# A nanobody against a helix and loop of a rhodanese-like domain

How does a binder hold a surface where small hydrophobic side chains sit among charges of both signs, beside a glycine-rich loop? That was the problem posed by this site on a rhodanese-like domain-containing protein from Bdellovibrionota.

The target sequence: MSNTMMTLKEFHDSHLKLGKNDVILDVRNPGEYQEAHIANALNIPVTEVGSHADELKKYDHVYIHCKRGGRAKTAFDILSGAGLNNLVCVHDAGMDVWIESGYQVVRG

The starting nanobody: QVQLVESGGGLVQAGGSLRLSCAASGYTSRIDLMGWYRQAPGKERELVAGIFVDVGGTYYADSVKGRFTISRDNAKNTVYLQMNSLKPEDTAVYYCAASNFDDDGGRYWGQGTQVTVSS

Predicted starting complex, target first:
């Protein structure tokens, strides 16, 4: 297994077909998440993501996204350095484009 | 614009210590993370250690935990990397990096400082 990158469009096209043991990881702050997030996304802010590395290793794939891609890339680097090899970084955009594109969100 | 100036690299014997410094200047109020990456010949650049400016939390790659310590001088926008118990596999160019989380992954890089650990 190896860590990979994908675009937001690729992620949107595939996100409803993820396996049972895949996780959508939102590394924004809780207020951003509560305003709007992808259904079933797990929220772990980028500042805390390293302390969850052992938990995240257990998934088949961890799809990392944020507001615009920057925090996702940082989380990717942190978790890669912690030895994870199941990471998929949504690197080129995030929830700003997701919402502007009219894609489905959950609130709360 | 942010400028980053590293210092402290050099040649050291295995088991030795070095301390790297990185001073940030310019538009530093937008920095959320400062840290150190390294790149050995033929390898990808990897994050080694970081410090979150606002909350003060730190991160270390598994390969350096217990040996390296990152710290920040809040008044001077300077981060330090204390590297103890150095191994030949720590040999790399070490780059200071600064990130703004709102700036679409914008990263600022120093020019790098060579660390060479001889066996």
């Amino acid at each position: 297994m190896s860590n990979t990158m994908m675009t937001l469009k690729e992620f949107h096209d595939s996100h409803l077909k993820l396996g049972k043991n895949d996780v959508i990881l939102d590394v924004r702050n809780p207020g951003e998440y509560q305003e709007a997030h992808i259904a079933n996304a797990l929220n772990i802010p980028v500042t805390e993501v390293g302390s969850h590395a052992d938990e995240l290793k257990k998934y088949d794939h961890v799809y990392i996204h944020c507001k615009r891609g920057g925090r996702a890339k940082t989380a990717f680097d942190i978790l890669s350095g912690a030895g994870l090899n199941n990471l998929v970084c949504v690197h080129d955009a995030g929830m700003d484009v997701w919402i502007e594109s009219g894609y489905q969100v959950v609130r709360g | 614009q942010v400028q980053l100036v590293e210092s402290g690299g050099g040649l050291v014997q295995a088991g030795g210590s070095l301390r790297l410094s990185c001073a940030a200047s310019g538009y530093t109020s937008r920095i959320d993370l400062m840290g150190w990456y390294r790149q050995a010949p033929g390898k990808e650049r990897e994050l080694v250690a970081g410090i979150f400016v606002d909350v003060g939390g730190t991160y270390y790659a598994d390969s350096v935990k217990g040996r390296f310590t990152i710290s920040r001088d809040n008044a001077k926008n300077t981060v330090y990397l204390q590297m103890n118990s150095l191994k030949p596999e720590d040999t790399a160019v070490y780059y200071c990096a600064a990130s703004n989380f709102d700036d679409d992954g914008g990263r600022y890089w120093g020019q790098g400082t060579q660390v060479t650990v001889s066996s």

Every structure and binding outcome here was computed rather than measured. A script chose the mutations, and each step was built on and compared with the best design so far, which we will call the template. Numbering runs sequentially along each chain, following no antibody scheme.

## CDR1 beside the helix

The first step put proline in place of Leu33, in the binder's CDR1. Basically, it pushed predicted binding sharply upward, and this design became the template.

The local contacts did not explain the gain, since leucine and proline both only grazed target Thr74. Elsewhere, binder Phe52 gained packing against target Val46 and Thr74, while binder Tyr59 lost its contact with target Gly81 and its hydrogen bonds to the backbone of target Ile78 and Ala82. Proline restricts the backbone, so it may have helped seat the neighbouring CDR2 differently.

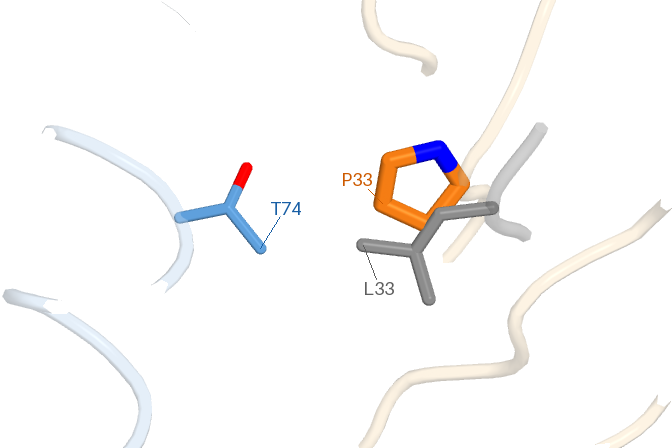
Proline in place of Leu33 near target Thr74, with the old side chain gray, the new one orange and the target blue. Throughout, dashed lines are the polar contacts of just the one model drawn; the text follows the consensus of the predictions, so the two can differ.

## CDR2 and CDR3 across the site

Next came lysine in place of Gly57, in CDR2, with serine in place of Asp103, in CDR3. The prediction for this pair on the target: probable improvement. Both were carried forward.

Where glycine had made no lasting contact, Lys57 formed a salt bridge with target Glu48 and a hydrogen bond to the backbone of target Thr47. Position 103 traded its salt bridge and hydrogen bond with target Arg71, and its packing on target Gly70, for a backbone-to-backbone bond with Gly70. Binder Val55 lost its packing on Thr47. The new charge pair was a plausible cause, but neither mutation was tested alone.

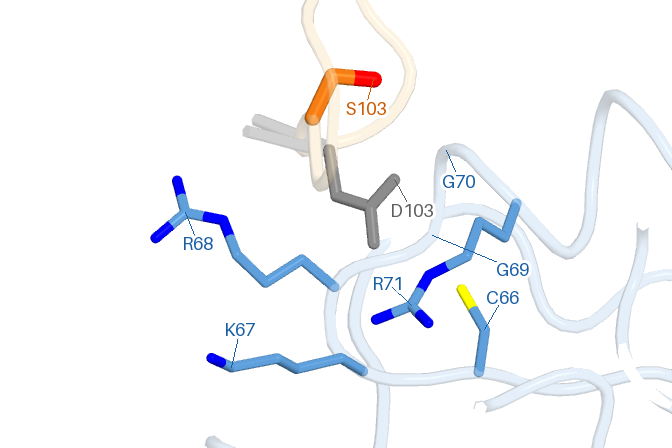
Serine in place of Asp103, with target residues Cys66 through Arg71.

The binder was then altered by leucine in place of Phe101, in CDR3. Its predicted grip stayed much as it was, and the template was kept. Although Phe101 had touched the target in the starting design, it had no stable contact by now, and leucine found none either. The ring appeared dispensable.

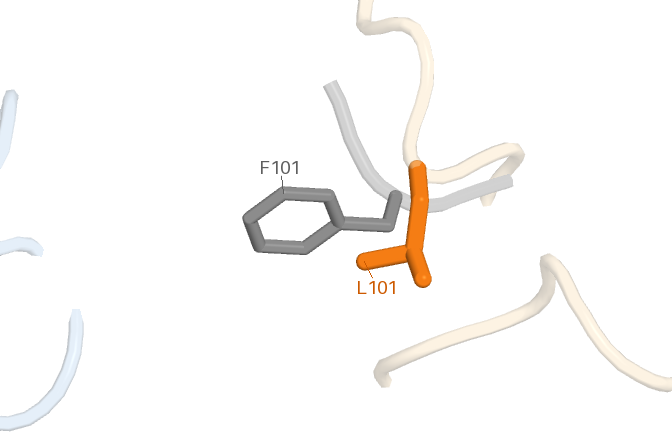
Leucine in place of Phe101, with no target residue near enough to draw.

The binder bearing methionine in place of Tyr59, in CDR2, and tryptophan in place of Ser103 was predicted to underperform the template badly, and was set aside.

Methionine lay against target Ile78, as tyrosine had. Tryptophan lost the backbone bond to target Gly70 and merely brushed target Arg68, while binder Val55 regained target Thr47. The missing ring at 59, the bulk at 103, or both could have been responsible.

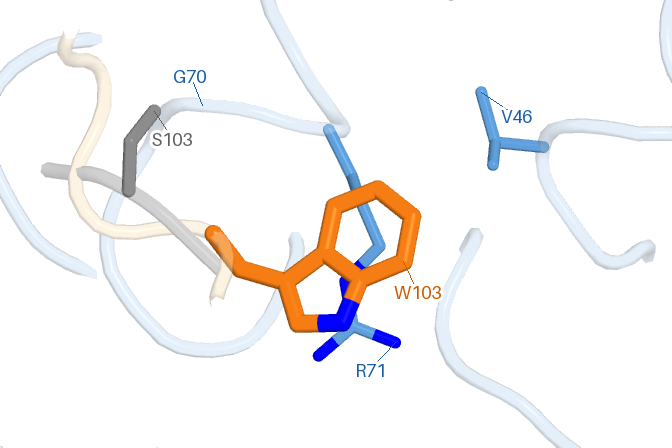
Tryptophan in place of Ser103, with target Val46, Gly70 and Arg71.

The next entry was isoleucine in place of Thr28, in CDR1, with alanine in place of Asp104, in CDR3: essentially no predicted change from the template. Neither was kept.

Position 28 made no steady contact in either form. Asp104 had only skimmed the target, whereas alanine packed against target Gly69 and Asp92 and used its backbone to bond with target Arg68 and Lys73. Binder Pro33 and Phe101 also gained contacts, and binder Leu47 lost target Ile78. The contacts were rearranged to no evident advantage.

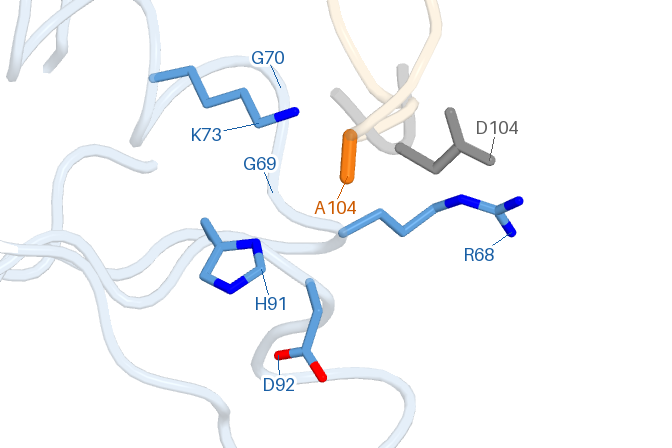
Alanine in place of Asp104, with target Arg68, Gly69, Gly70, Lys73, His91 and Asp92.

The predicted outcome of arginine in place of Gly105, also in CDR3, was an improvement in engaging the target. This became the template.

Glycine had lightly touched target Gly69, Gly70 and Lys73, and arginine instead lay against target Arg68. Two arginines can pack together despite their like charges. It was also possible that simply replacing a flexible glycine steadied CDR3.

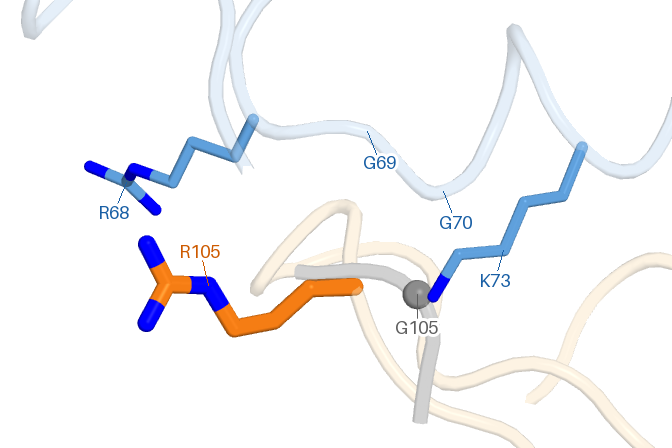
Arginine in place of Gly105, with target Arg68, Gly69, Gly70 and Lys73.

## Side chains facing the helix and the glycine-rich loop

Then came phenylalanine in place of Tyr59. Basically, this pushed predicted binding nowhere, and tyrosine stayed. Both rings rested on target Ile78. The hydroxyl seemed to add little, consistent with Tyr59 having lost its hydrogen bonds to the target in the first step.

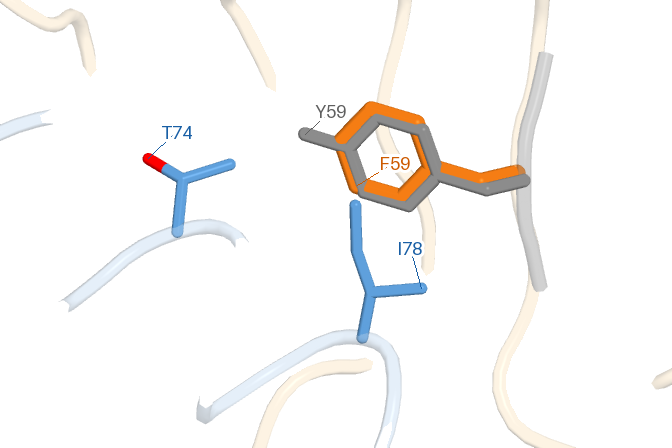
Phenylalanine in place of Tyr59, with target Thr74 and Ile78.

Aspartate in place of Ser103, modelled on the target: a probable wash, so serine remained. Either residue bonded to target Arg68 through its own backbone, which requires no particular side chain. Because this restored the starting residue at no clear cost, it suggested that Lys57 had been the useful half of the earlier pair, although CDR3 had changed since then.

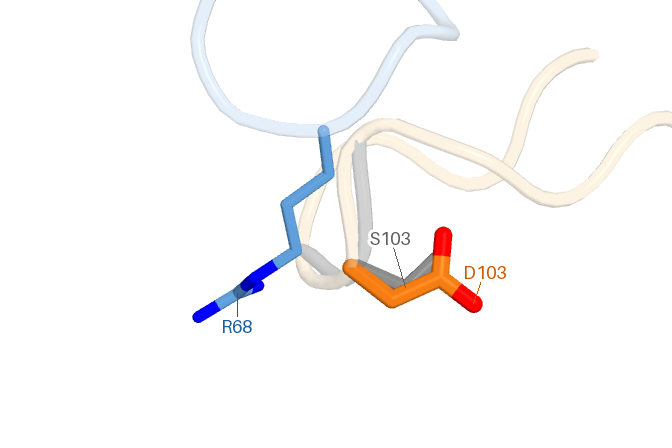
Aspartate in place of Ser103, with target Arg68.

The binder was next altered by aspartate in place of Arg105. Its computed grip was left about the same, and the template kept arginine.

Packing against target Arg68 gave way to glancing contact with that residue and with target Gly70 and Lys73. Since the charge could be reversed and the packing lost, neither looked essential. The earlier gain was more easily read as the benefit of no longer having glycine here.

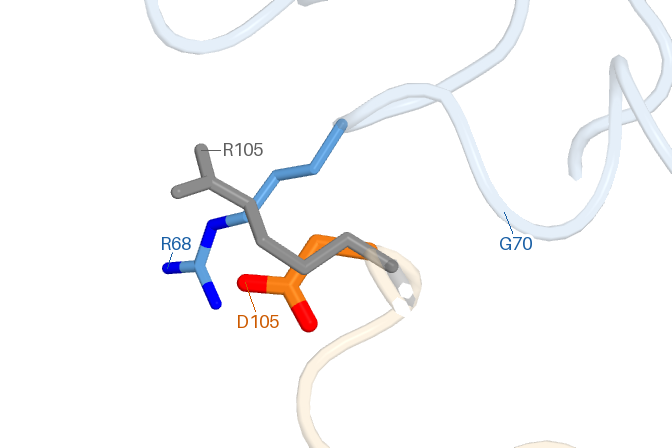
Aspartate in place of Arg105, with target Arg68 and Gly70.

The binder bearing tryptophan in place of Tyr59 fell far short of the template in the predictions, and was dropped. Tryptophan kept the packing on target Ile78 and reached target Thr74 too, so the contacts alone did not explain the loss. Perhaps the larger ring system fitted poorly where a single six-membered ring had sat comfortably.

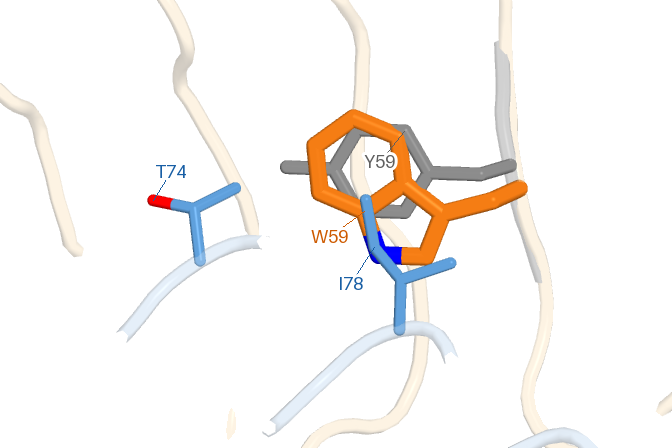
Tryptophan in place of Tyr59, with target Thr74 and Ile78.

Another entry paired glutamine in place of Tyr59 with glutamate in place of Asp104: a large predicted regression from the template, and neither was retained.

Glutamine still met target Ile78, but position 104 changed greatly. In the template carrying Arg105, Asp104 was closely engaged with the target. It hydrogen-bonded to the backbone of Lys67, Arg68 and Arg71, made backbone-to-backbone bonds with Gly69 and Gly70, packed against both arginines and formed a salt bridge with Arg71.

Glutamate, just one methylene longer, only grazed this loop, and binder Ser103 lost its bond to Arg68. Backbone amides can cradle a carboxylate, but the geometry is exacting, so length may have mattered. The ring lost at 59 could also have contributed.

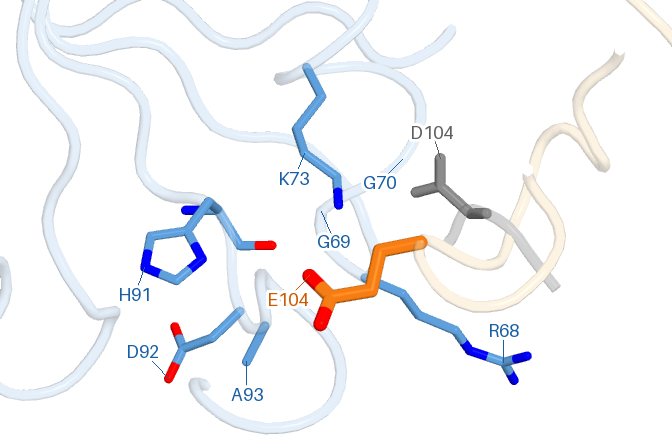
Glutamate in place of Asp104, with the old binder laid onto the new pose and target residues including Arg68, Gly69 and Gly70.

## Charged positions in CDR2 and CDR3

For lysine in place of Arg107, in CDR3, the predicted outcome was no real change in engagement, and arginine stayed. Its salt bridge with target Asp77 was exchanged for a hydrogen bond from lysine to target Thr74. Either the new bond compensated, or the bridge had contributed little.

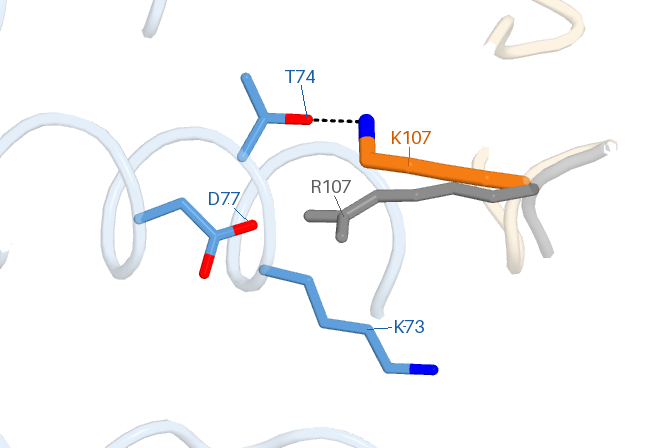
Lysine in place of Arg107, with target Lys73, Thr74 and Asp77.

The following step combined serine in place of Pro33 with glutamine in place of Lys57. Basically, the pair pushed predicted binding downward, and it was discarded.

Serine lost proline's faint touch on target Thr74. Neutral glutamine could not keep the salt bridge with target Glu48 and only brushed target Thr47. In CDR3, Phe101 gained packing on target Arg71, but Ser103 lost its bond to target Arg68, and Asp104 its bonds to the backbone of target Lys67 and Arg68. The result fitted a role for the proline, the lysine or both, without separating them.

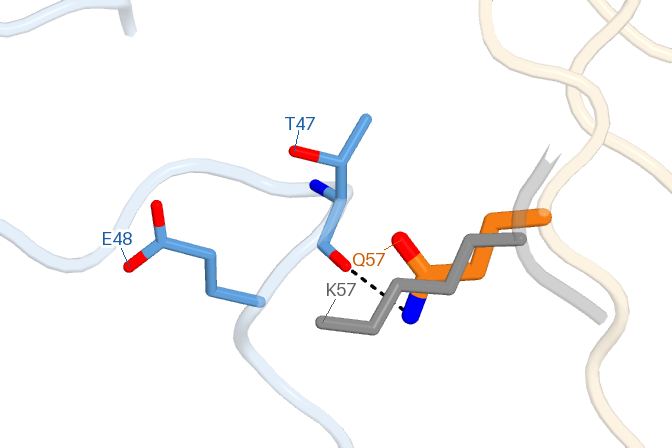
Glutamine in place of Lys57, with target Thr47 and Glu48.

Glutamate in place of Ser103, computed against the target: another probable wash, leaving the template unchanged. The backbone bond to target Arg68 persisted, and binder Asp104 added a hydrogen bond to the backbone of target Gly70. Serine, aspartate and glutamate had now fared alike, as one would expect of a position working through its main chain.

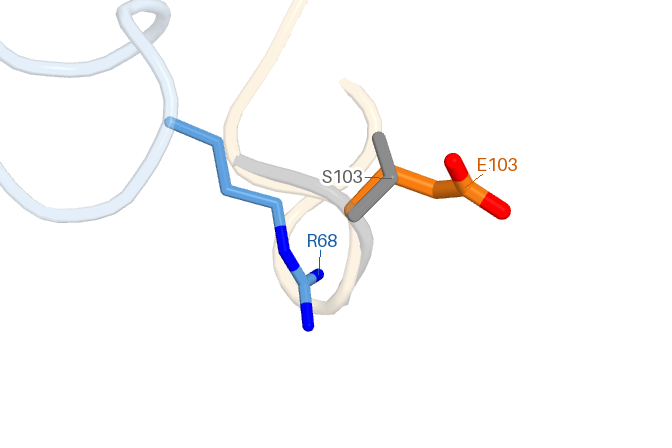
Glutamate in place of Ser103, with target Arg68.

The binder was then altered by methionine in place of Asp104. Its predicted grip was thereby loosened, and aspartate was retained.

Methionine packed against target Gly69 and Lys73, but aspartate's hydrogen bonds and salt bridge were gone. Binder Pro33 and Phe101 gained contacts, while binder Leu47 lost target Ile78 and binder Ser103 lost target Arg68. Hydrophobic packing apparently could not replace the polar network. Alanine had probably been tolerated earlier because, in that template, Asp104 had no such network to lose.

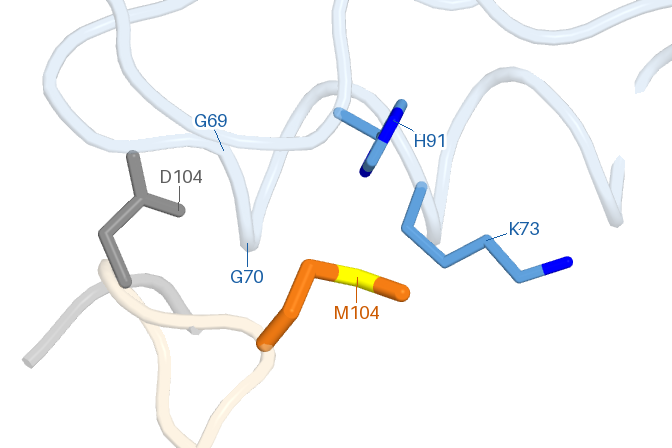
Methionine in place of Asp104, with the old binder laid onto the new pose and target Gly69, Gly70, Lys73 and His91.

## Rings at the helix and the loop

The binder bearing glycine in place of Tyr59 was predicted to underperform the template by a wide margin, and was not kept. No reliable bound arrangement emerged, so there were no new contacts to read. Glycine removed the ring that had covered target Ile78 and also freed the backbone, and either could have unsettled CDR2.

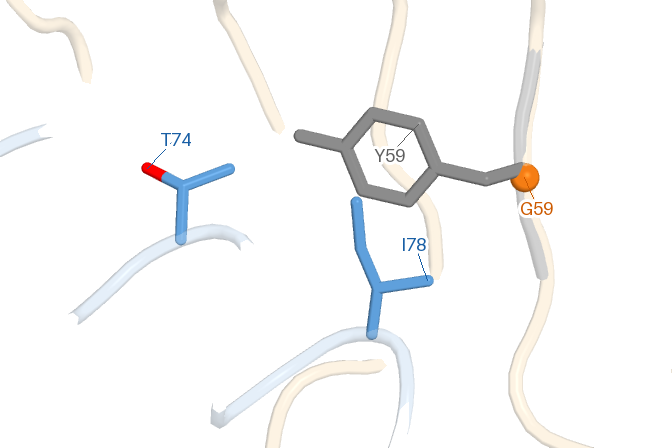
Glycine in place of Tyr59, with the variant laid onto the earlier design's pose beside target Thr74 and Ile78.

The entry for tyrosine in place of Asp104 read as a predicted regression from the template, which again stood.

The ring lay against target Gly69, His91 and Asp92 and made none of aspartate's polar bonds. Binder Leu47 came away from target Asp77 and Ile78, and binder Ser103 lost its bond to target Arg68. New contacts, including a salt bridge from binder Asp102 to Arg68, evidently did not make up the difference. Here too the loop seemed to prefer a small carboxylate.

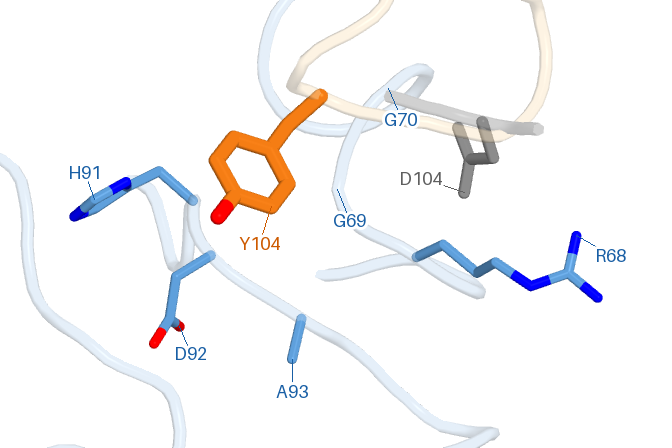
Tyrosine in place of Asp104, with the old binder laid onto the new pose and target residues including Gly69, His91 and Asp92.

The predicted outcome of methionine in place of Phe52, in CDR2, was a large loss of engagement, and the mutation was rejected. Phenylalanine had spanned target Val46 and Thr47 in a loop and target Thr74 and Ile78 on the helix. The methionine variant could not be placed on the target with confidence. A flexible chain was presumably a poor substitute for a flat, rigid ring bridging those surfaces.

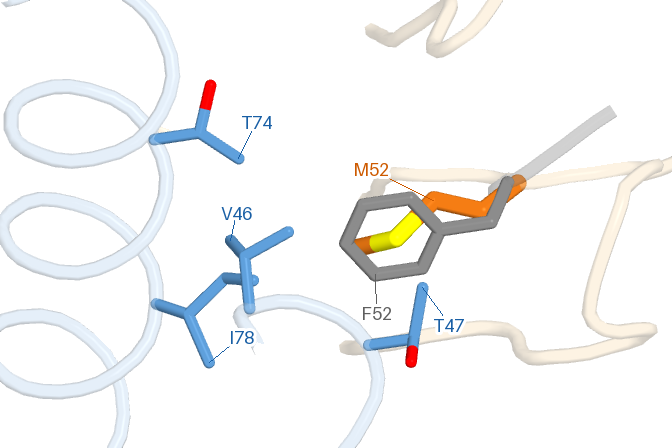
Methionine in place of Phe52, with the variant laid onto the earlier design's pose beside target Val46, Thr47, Thr74 and Ile78.

## The whole interface

The best design carried proline in place of Leu33, lysine in place of Gly57, serine in place of Asp103 and arginine in place of Gly105. It was predicted to bind far better than the starting nanobody, and its interface was modelled with confidence.

Its sequence: QVQLVESGGGLVQAGGSLRLSCAASGYTSRIDPMGWYRQAPGKERELVAGIFVDVGKTYYADSVKGRFTISRDNAKNTVYLQMNSLKPEDTAVYYCAASNFDSDRGRYWGQGTQVTVSS

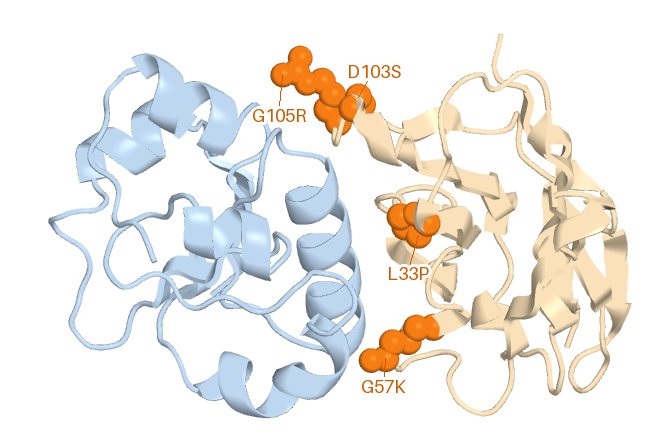
The whole final complex, with the target pale blue, the binder pale orange and the side chains that differ from the start as orange spheres.

So what did this target want? Against its hydrophobic patch, the predictions favored single aromatic rings: phenylalanine at binder position 52, and tyrosine or phenylalanine at 59. At its glycine-rich loop they favored aspartate at binder position 104, with a residue other than glycine at 105, where arginine and aspartate both served. Proline at 33 gave the largest predicted gain, and lysine at 57, opposite target Glu48, probably helped.

The binder's framework completed the interface, with Tyr37 on target Asp77, Leu47 on target Asp77 and Ile78, and Asp62 on target Gly81 and Ala82, although these positions were never varied. The binder had room for leucine at 101, an acidic residue at 103 or lysine at 107.

The predictions argued against methionine at 52, glycine or tryptophan at 59, and large uncharged side chains at 104. Methionine or glutamine at 59, tryptophan at 103, glutamate at 104, serine at 33 and glutamine at 57 also deserved caution, though each fared poorly only as half of a pair and was never tried alone.